The target is a DUF465 domain-containing protein from Bradyrhizobium, or possibly one domain of it: MSSKIEQTASEIADIRLLVQRLRRVEAWRRKRFERAIQELDREKTVLDRSKVIRIAQLYTAVSVRRKAIEAGVVKP

The starting antibody Fv has heavy (HC) and light (LC) chains, each numbered sequentially: VH: EVQLQQSGAELVKPGASVKLSCKASGYTFTDYRMHWVKQRPGRGLEWIGRIYPGDGYTKYNEKFKSKATLTVDKPSSTAYMQLSSLTSEDSAVYYCARFNLPYLFAIDYWGQGTTLTVSS VL: QAVVTQESALTTSPGETVTLTCRSSTGAVLEGYLANWVQEKPDHLFTGLIGGTSDRVPGVPARFSGSLIGNKAALTITGAQTEDEAIYFCALFYSSTWVFGGGTKLTVL

Predicted starting complex, target first:
Amino acid sequence: MSSKIEQTASEIADIRLLVQRLRRVEAWRRKRFERAIQELDREKTVLDRSKVIRIAQLYTAVSVRRKAIEAGVVKP
Amino acid sequence: EVQLQQSGAELVKPGASVKLSCKASGYTFTDYRMHWVKQRPGRGLEWIGRIYPGDGYTKYNEKFKSKATLTVDKPSSTAYMQLSSLTSEDSAVYYCARFNLPYLFAIDYWGQGTTLTVSS
Amino acid sequence: QAVVTQESALTTSPGETVTLTCRSSTGAVLEGYLANWVQEKPDHLFTGLIGGTSDRVPGVPARFSGSLIGNKAALTITGAQTEDEAIYFCALFYSSTWVFGGGTKLTVL
Repeated sequence: MSSKIEQTASEIADIRLLVQRLRRVEAWRRKRFERAIQELDREKTVLDRSKVIRIAQLYTAVSVRRKAIEAGVVKP
Repeated sequence: EVQLQQSGAELVKPGASVKLSCKASGYTFTDYRMHWVKQRPGRGLEWIGRIYPGDGYTKYNEKFKSKATLTVDKPSSTAYMQLSSLTSEDSAVYYCARFNLPYLFAIDYWGQGTTLTVSS
Repeated sequence: QAVVTQESALTTSPGETVTLTCRSSTGAVLEGYLANWVQEKPDHLFTGLIGGTSDRVPGVPARFSGSLIGNKAALTITGAQTEDEAIYFCALFYSSTWVFGGGTKLTVL
């Protein structure tokens, strides 16, 4: 049967802490992404499209990783 | 509960102007951008522009810059779109739609549409 | 000006998984394009489904998901239902402006 079912209490606690840390990083990157889009929408000259794309990709990467760990698809 | 109630159908003559309205309820009107979209049969959707009710800041699709003017009335939570120098090409259904920038990047709620018919 | 291209029509059956795509004439669709998916049902009833590529609007059924696949934005309906028969539009964000695709008519038989 799946090895995820047989995980120890210590391993479960470690996964929970990792998810908690990833959620904090995810939240911070989401807010940066929201601000970047607001600045681009206001046509500010300092922020360009390539920077916004990188900000979006950083958020997406942590969000995808956090979701995969919560679903048991990827080991920490 | 978010609702966008648009004004009733309009039948107008070429060369006239019309002002369409979109009354918002169920959320803080000044926190969200309002978009306007044109739909003609068989031609899909065209983005006209958007306005931020908090300060009146607007952005238009270049195609509609000389056609449409977007405004808001904050006390009544109502967005307006004025269309000028009407021609038969302006006959369409027009929608207002809320863009949820603060929390989603989604055009999440839509009005029911206003049918404009320009006919001599 | 950018052109956003979608399949004109797709047919599926109840319980099937179907994927609709959204291509930009400018190249690969990236996360910063904020891909949106909107559903139109027959009485001009428009409902936002997805924004920011993959953010589901609250109240939208979990069978709807958004992603980037290859160079395109994608809407996937996992286990299509008869009430999902509709026209689906995507919209992409270009530096402060939006462009809608031509829409995909989804038939569920």

All structures and binding outcomes here are computed predictions, not measurements.

Is it a gain, a loss or neutral to put histidine in place of HC Tyr57, phenylalanine in place of LC Gly32 and tryptophan in place of LC Phe93? On the target, whose residues carry no chain prefix, the tyrosine hydrogen-bonds to Arg42 and Glu43, the glycine grazes Ala56, and the phenylalanine contacts Ile37, Leu40 and Arg49.

A large predicted gain, making this the working design. LC Phe32 nestles against Ile37, Leu40, Arg49, Val52 and Ile53, and LC Trp93 covers Ile37, Leu40 and Asp41. HC His57 only rests on Arg42. Burying this largely hydrophobic helical surface probably outweighs the lost hydrogen bonds, though no substitution is isolated.

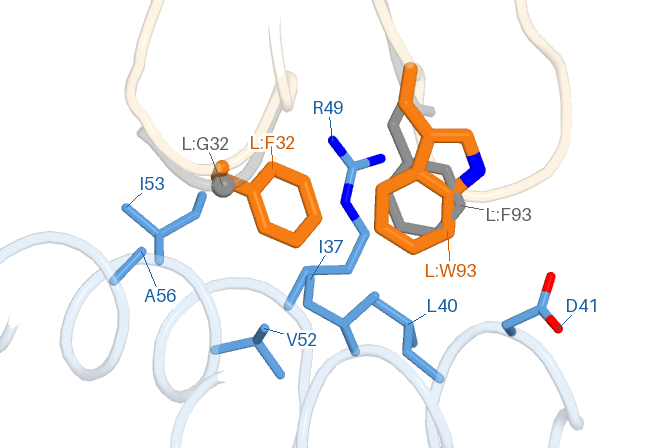
LC Gly32 to phenylalanine and LC Phe93 to tryptophan near Ile37, Leu40 and Ile53, with old side chains gray, new ones orange and target residues blue. Only one of the repeated predictions is pictured each time, with dashes for its possible hydrogen bonds; the text follows the consensus of the predictions, so the two can differ.

Will valine in place of HC Leu101, arginine in place of HC Tyr103 and threonine in place of LC Leu30 engage the target more strongly? The leucines touch Ile37 and Gln38, and Ile53, respectively; the tyrosine's backbone bonds to Arg30.

No, less strongly in the prediction. The backbone bond survives, but valine misses Ile37 and threonine misses Ile53, suggesting that shorter side chains give up useful packing.

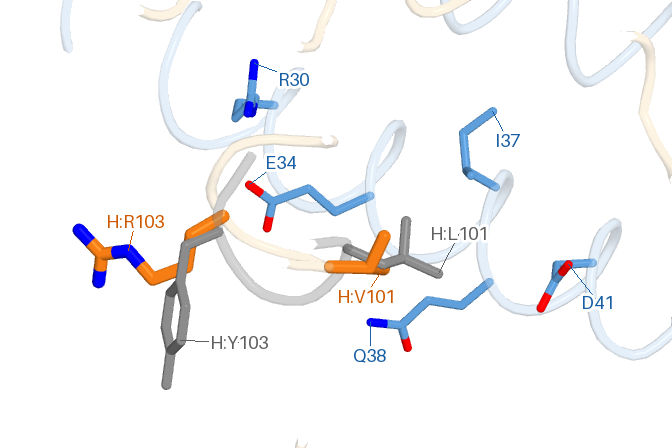
HC Leu101 to valine and HC Tyr103 to arginine near Arg30, Ile37 and Gln38.

Are serine in place of HC Asp31 and proline in place of LC Ser95 favourable? The aspartate has no lasting contact, while the serine hydrogen-bonds to Arg49.

Favourable, as modelled, and both are kept. Proline only brushes Leu40, but HC Lys59 gains a salt bridge to Asp41. Proline may stiffen its CDR-L3 loop, though the credit cannot be divided.

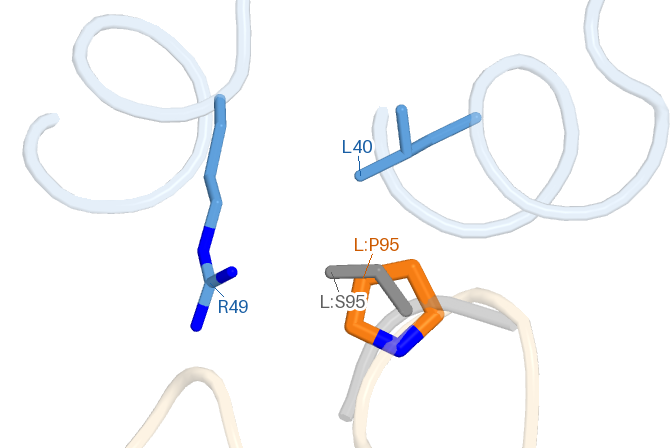
LC Ser95 to proline beside Leu40 and Arg49.

Assume glycine in place of HC Lys59, arginine in place of HC Tyr103, serine in place of LC Asp55 and phenylalanine in place of LC Trp93. These positions hold, respectively, Asp41 and Glu43; Arg30; Arg30 again; and Ile37, Leu40 and Asp41. Is binding predicted to drop?

Yes, steeply. Salt bridges to Asp41, Glu43 and Arg30 vanish, and the smaller ring keeps only Ile37. Charge pairing and packing probably both matter.

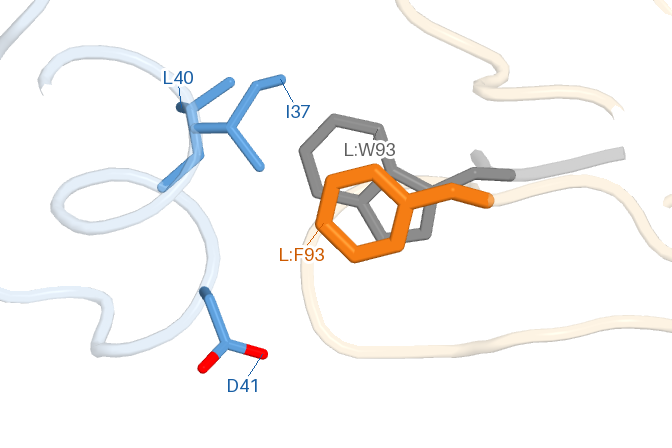
LC Trp93 to phenylalanine beside Ile37, Leu40 and Asp41.

Do glutamate in place of LC Ala28, aspartate in place of LC Val29 and arginine in place of LC Phe32 favour binding? Only the phenylalanine holds the target, on the patch around Leu40 and Ile53.

They are predicted to disfavour it strongly. None of the new residues finds steady contact. Arginine is probably ill suited to a greasy patch bordered by positive Arg49.

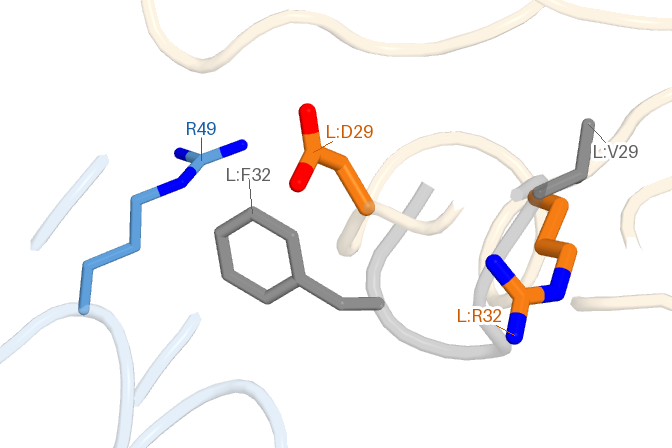
LC Phe32 to arginine and LC Val29 to aspartate near Arg49, with the old binder overlaid on the new pose.

Is binding improved or spoiled by isoleucine in place of LC Leu30, tyrosine in place of LC Phe32, glutamate in place of LC Asp55 and methionine in place of LC Pro95? The first two cover the Ile53 patch, the aspartate pairs with Arg30, and the proline skims Leu40.

The prediction has it badly spoiled. Glutamate keeps the salt bridge and methionine reaches Leu40, Arg49 and Val52, but isoleucine loses contact and tyrosine touches only Phe33 and Ile53. Its hydroxyl, or crowding by methionine, may displace the ring.

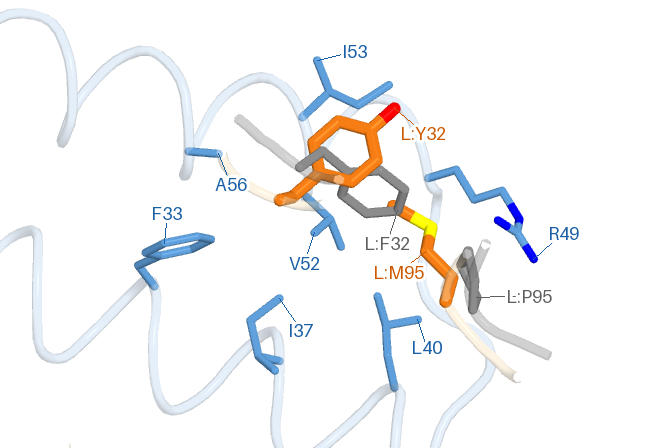
LC Phe32 to tyrosine and LC Pro95 to methionine near Phe33, Leu40 and Ile53.

Is a candidate with glycine in place of HC Arg50, threonine in place of LC Tyr33 and glutamate in place of LC Asp55 a gain, a loss or neutral? The arginine grips Asp41, the tyrosine has no steady partner, and the aspartate pairs with Arg30.

A predicted loss. Glutamate still pairs with Arg30, so the missing salt bridge and hydrogen bond to Asp41 are the likelier cause.

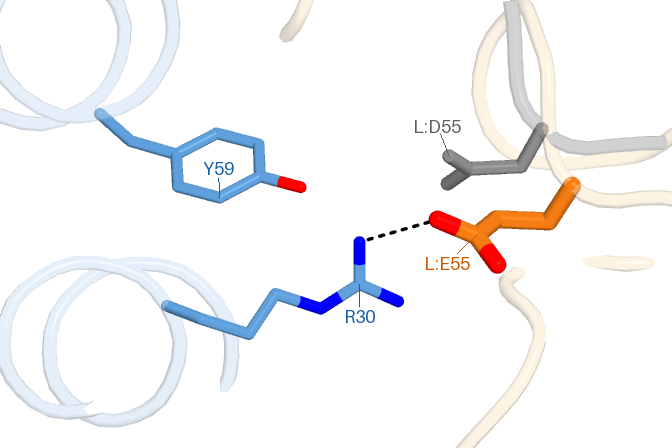
LC Asp55 to glutamate near Arg30 and Tyr59.

Will asparagine in place of HC Tyr52 and glycine in place of HC Pro102 strengthen the hold? The tyrosine lightly touches Arg42, and the proline Glu34 and Gln38.

No, the modelled hold weakens. Neither adds contact, while HC His57 leaves Arg42 and HC Leu101 leaves Ile37. The cost may come indirectly, through these neighbours.

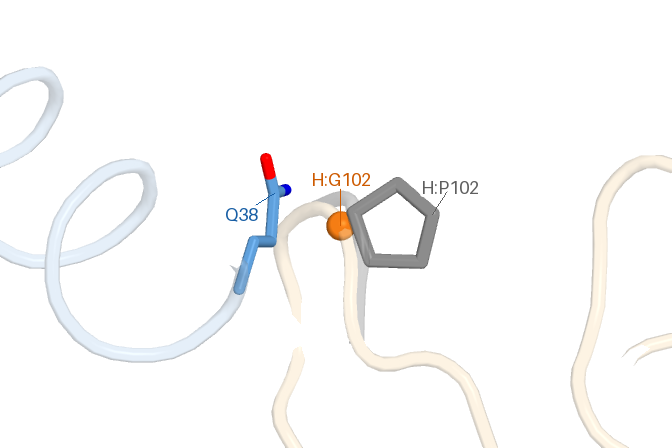
HC Pro102 to glycine beside Gln38.

Are asparagine in place of HC Asp55, phenylalanine in place of HC His57 and aspartate in place of LC Tyr33 favourable? The first pairs with Arg42, the second leans on it, and the third has no stable contact.

Very unfavourable, by prediction. Both HC positions release Arg42, and packing on Ile53 and Asp41 slips elsewhere. The damage may be cumulative.

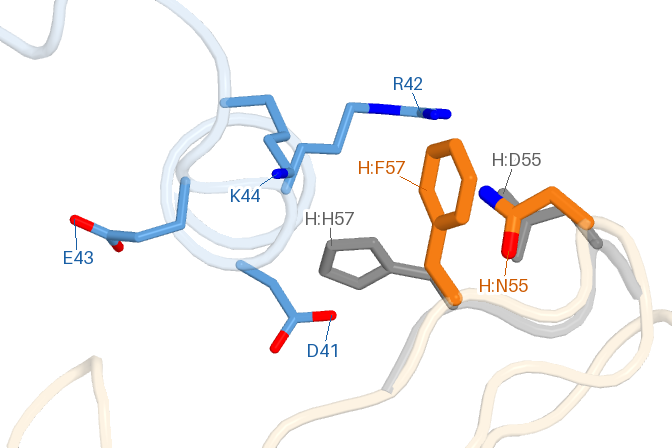
HC His57 to phenylalanine and HC Asp55 to asparagine near Arg42 and Glu43.

Suppose tyrosine returns in place of HC His57, which lies against Arg42, with alanine in place of LC Leu30, which lies against Ile53. Is binding expected to drop?

Yes, sharply. Tyrosine recovers its hydrogen bond to the Arg42 backbone, but alanine cannot reach Ile53 and LC Glu31 leaves Thr60. Loosened CDR-L1 packing is a plausible reason.

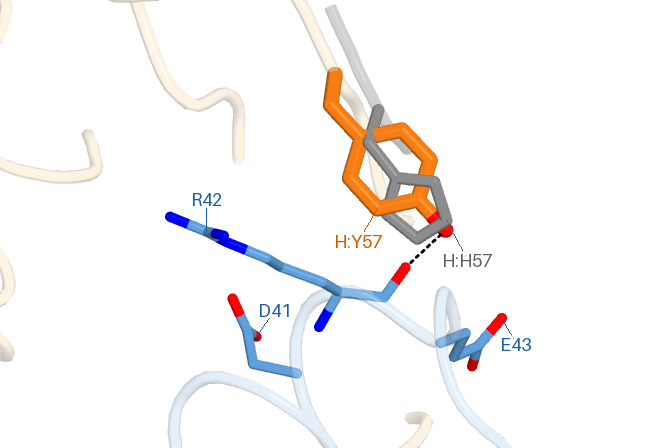
HC His57 to tyrosine beside Asp41, Arg42 and Glu43.

Is binding favoured by asparagine in place of HC Gly54, leucine in place of HC Phe99, glycine in place of HC Pro102 and threonine in place of LC Glu31? The first two have no regular contact, the proline grazes Glu34 and Gln38, and the glutamate rests on Thr60.

It is predicted to be favoured, and this becomes the working design. Threonine packs against Phe33 and Ala56 and hydrogen-bonds to Thr60. HC Gly102 takes over the backbone bond to Arg30, and HC Leu104 settles on Arg30 and Phe33. That glycine also appeared in a weaker candidate, so any benefit probably depends on its surroundings.

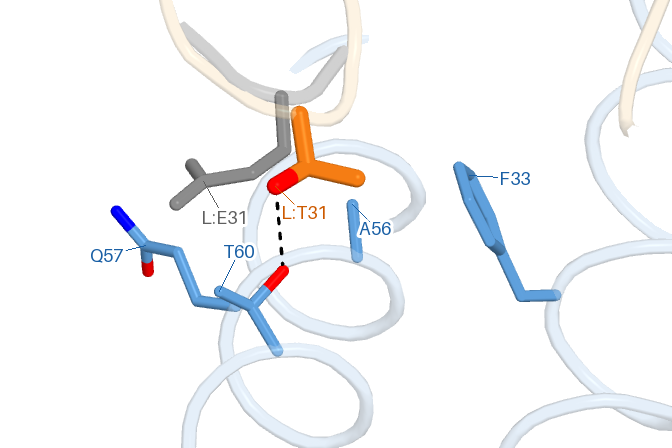
LC Glu31 to threonine near Phe33, Ala56 and Thr60.

Would phenylalanine in place of HC Leu104 and aspartate in place of LC Leu34 improve or spoil binding? Both leucines touch Phe33; the first also meets Arg30, the second Ile37.

They are predicted to spoil it severely, leaving no reliable pose. Contacts cannot be read, but a buried charge or an oversized ring could be responsible.

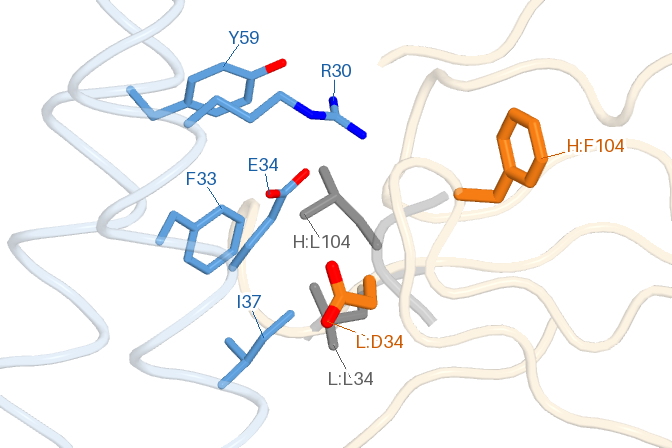
HC Leu104 to phenylalanine and LC Leu34 to aspartate, overlaid on the earlier pose near Phe33 and Ile37.

Do leucine in place of HC Phe105, arginine in place of LC Phe32 and serine in place of LC Pro95 bring a gain, a loss or neither? The first covers Ile37, Gln38 and Asp41; the others now share Leu40 and Arg49, with the ring extending to Val52 and Ile53.

A large predicted loss, with a shifted pose. Leucine meets Phe33 and Ile37 and serine bonds to Arg49, but arginine retains only Ile53. Again the patch appears to want phenylalanine.

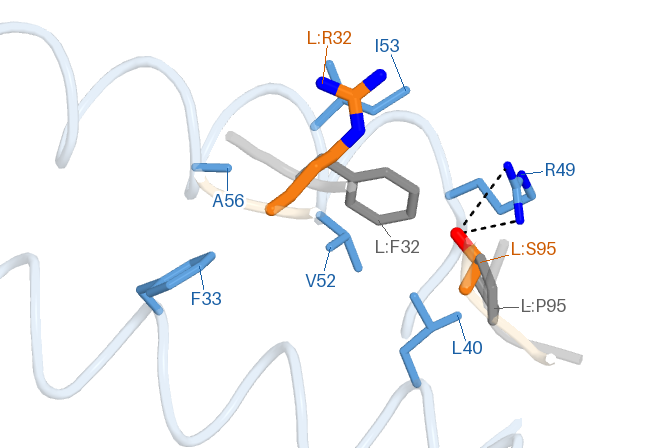
LC Phe32 to arginine and LC Pro95 to serine near Leu40, Arg49 and Ile53.

Will phenylalanine in place of both HC Gly102 and HC Leu104, with arginine in place of LC Leu34, engage the target more strongly? The glycine bonds to Arg30, and the leucines flank Phe33.

No, far less strongly in the model, and no trustworthy pose emerges. Bulk or charge near Phe33 is again suspect, though the two remain unseparated.

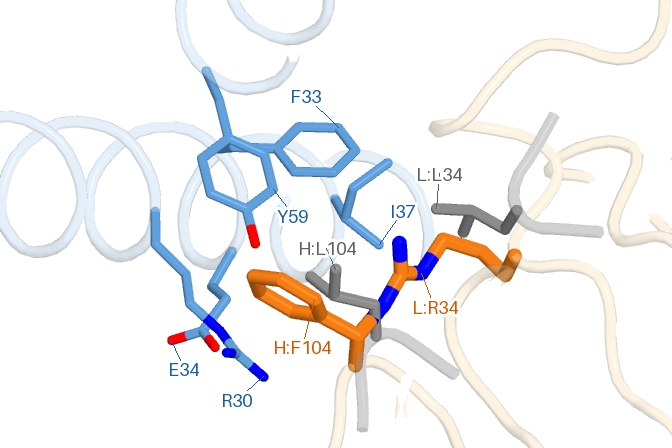
HC Leu104 to phenylalanine and LC Leu34 to arginine near Arg30, Phe33 and Ile37.

Are lysine in place of HC Arg33, serine in place of HC Leu104, methionine in place of HC Phe105 and phenylalanine in place of LC Leu30 favourable? In order, the old residues pair with Asp41, cover Arg30 and Phe33, cover Ile37, Gln38 and Asp41, and now just skim Ile53.

Unfavourable, as computed. Lysine preserves the salt bridge, but serine and the new phenylalanine lack steady contact, and methionine moves to Phe33 and Glu34. Disturbed CDR-H3 packing is a likely cost.

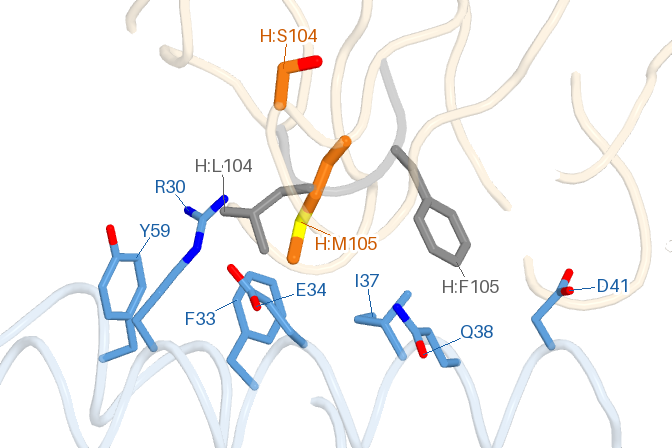
HC Phe105 to methionine and HC Leu104 to serine near Arg30, Phe33 and Ile37.

Assume phenylalanine in place of HC Tyr52, now resting on Arg42, and glycine in place of HC Asp55, which pairs with it. Is binding predicted to drop?

No, it is predicted to stay about level, and the working design stands. The salt bridge goes and the ring hardly reaches Arg42, suggesting that these contacts are dispensable here.

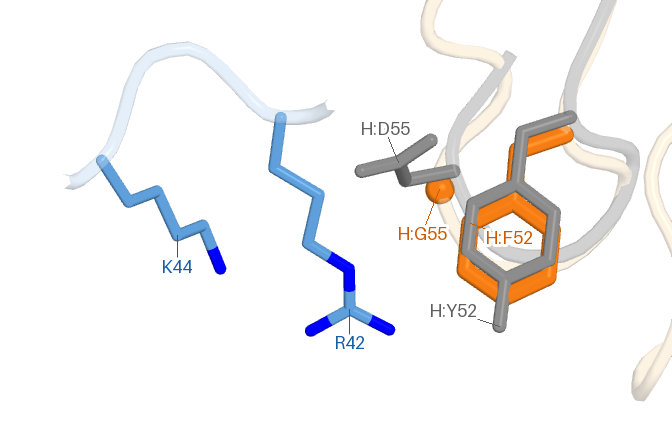
HC Tyr52 to phenylalanine and HC Asp55 to glycine near Arg42 and Lys44.

Do aspartate in place of HC Tyr52 and tyrosine in place of HC Leu101 favour or disfavour binding? The old residues lie against Arg42 and Gln38, respectively.

Neither, by prediction, so they are not kept. Aspartate pairs with Arg42, while tyrosine only brushes Glu34 and Gln38. The changes may offset each other or simply matter little.

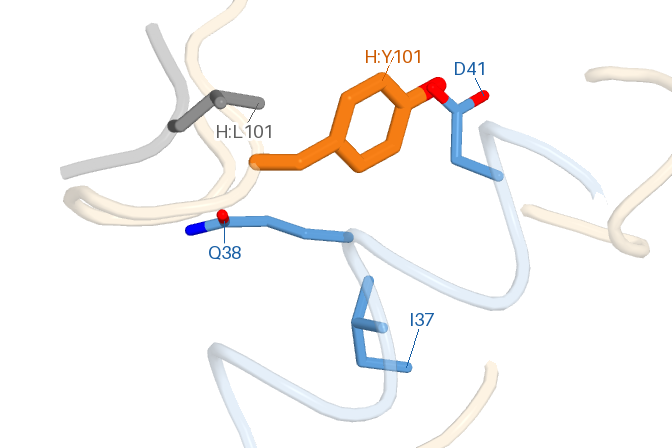
HC Leu101 to tyrosine near Ile37, Gln38 and Asp41.

The best design has HC Ser31, Asn54, His57, Leu99 and Gly102, with LC Thr31, Phe32, Trp93 and Pro95. It has a confidently modelled interface and is predicted to bind far better than the start: VH: EVQLQQSGAELVKPGASVKLSCKASGYTFTSYRMHWVKQRPGRGLEWIGRIYPNDGHTKYNEKFKSKATLTVDKPSSTAYMQLSSLTSEDSAVYYCARLNLGYLFAIDYWGQGTTLTVSS VL: QAVVTQESALTTSPGETVTLTCRSSTGAVLTFYLANWVQEKPDHLFTGLIGGTSDRVPGVPARFSGSLIGNKAALTITGAQTEDEAIYFCALWYPSTWVFGGGTKLTVL

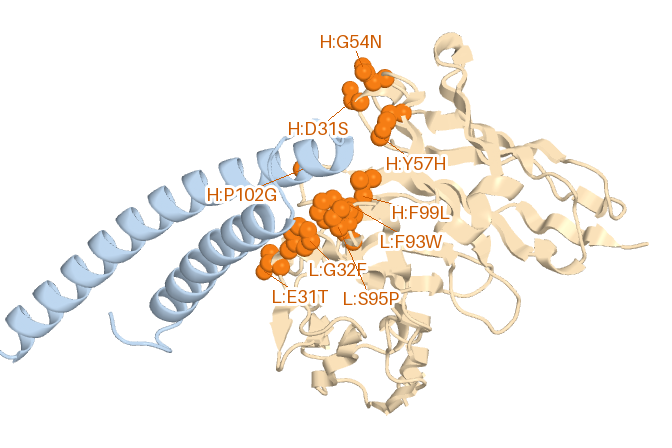
The whole final complex, with the target pale blue, the binder pale orange and substituted side chains as orange spheres.

The predictions favour hydrophobic cover for the target's helices: LC Phe32 against Leu40, Val52 and Ile53, LC Trp93 and HC Phe105 over Ile37, and HC Leu104 and LC Leu34 beside Phe33. Around that core they favour positive HC Arg33, Arg50 and Lys59 facing Asp41, an acid at LC position 55 for Arg30, and small, polar LC Thr31 for Thr60. Contacts with Arg42 look more negotiable. Although substitutions were only tried in groups, the predictions argue against charge at LC positions 32 and 34, tyrosine at LC position 32, resizing HC Leu104, replacing LC Leu30 and removing the partners of Asp41.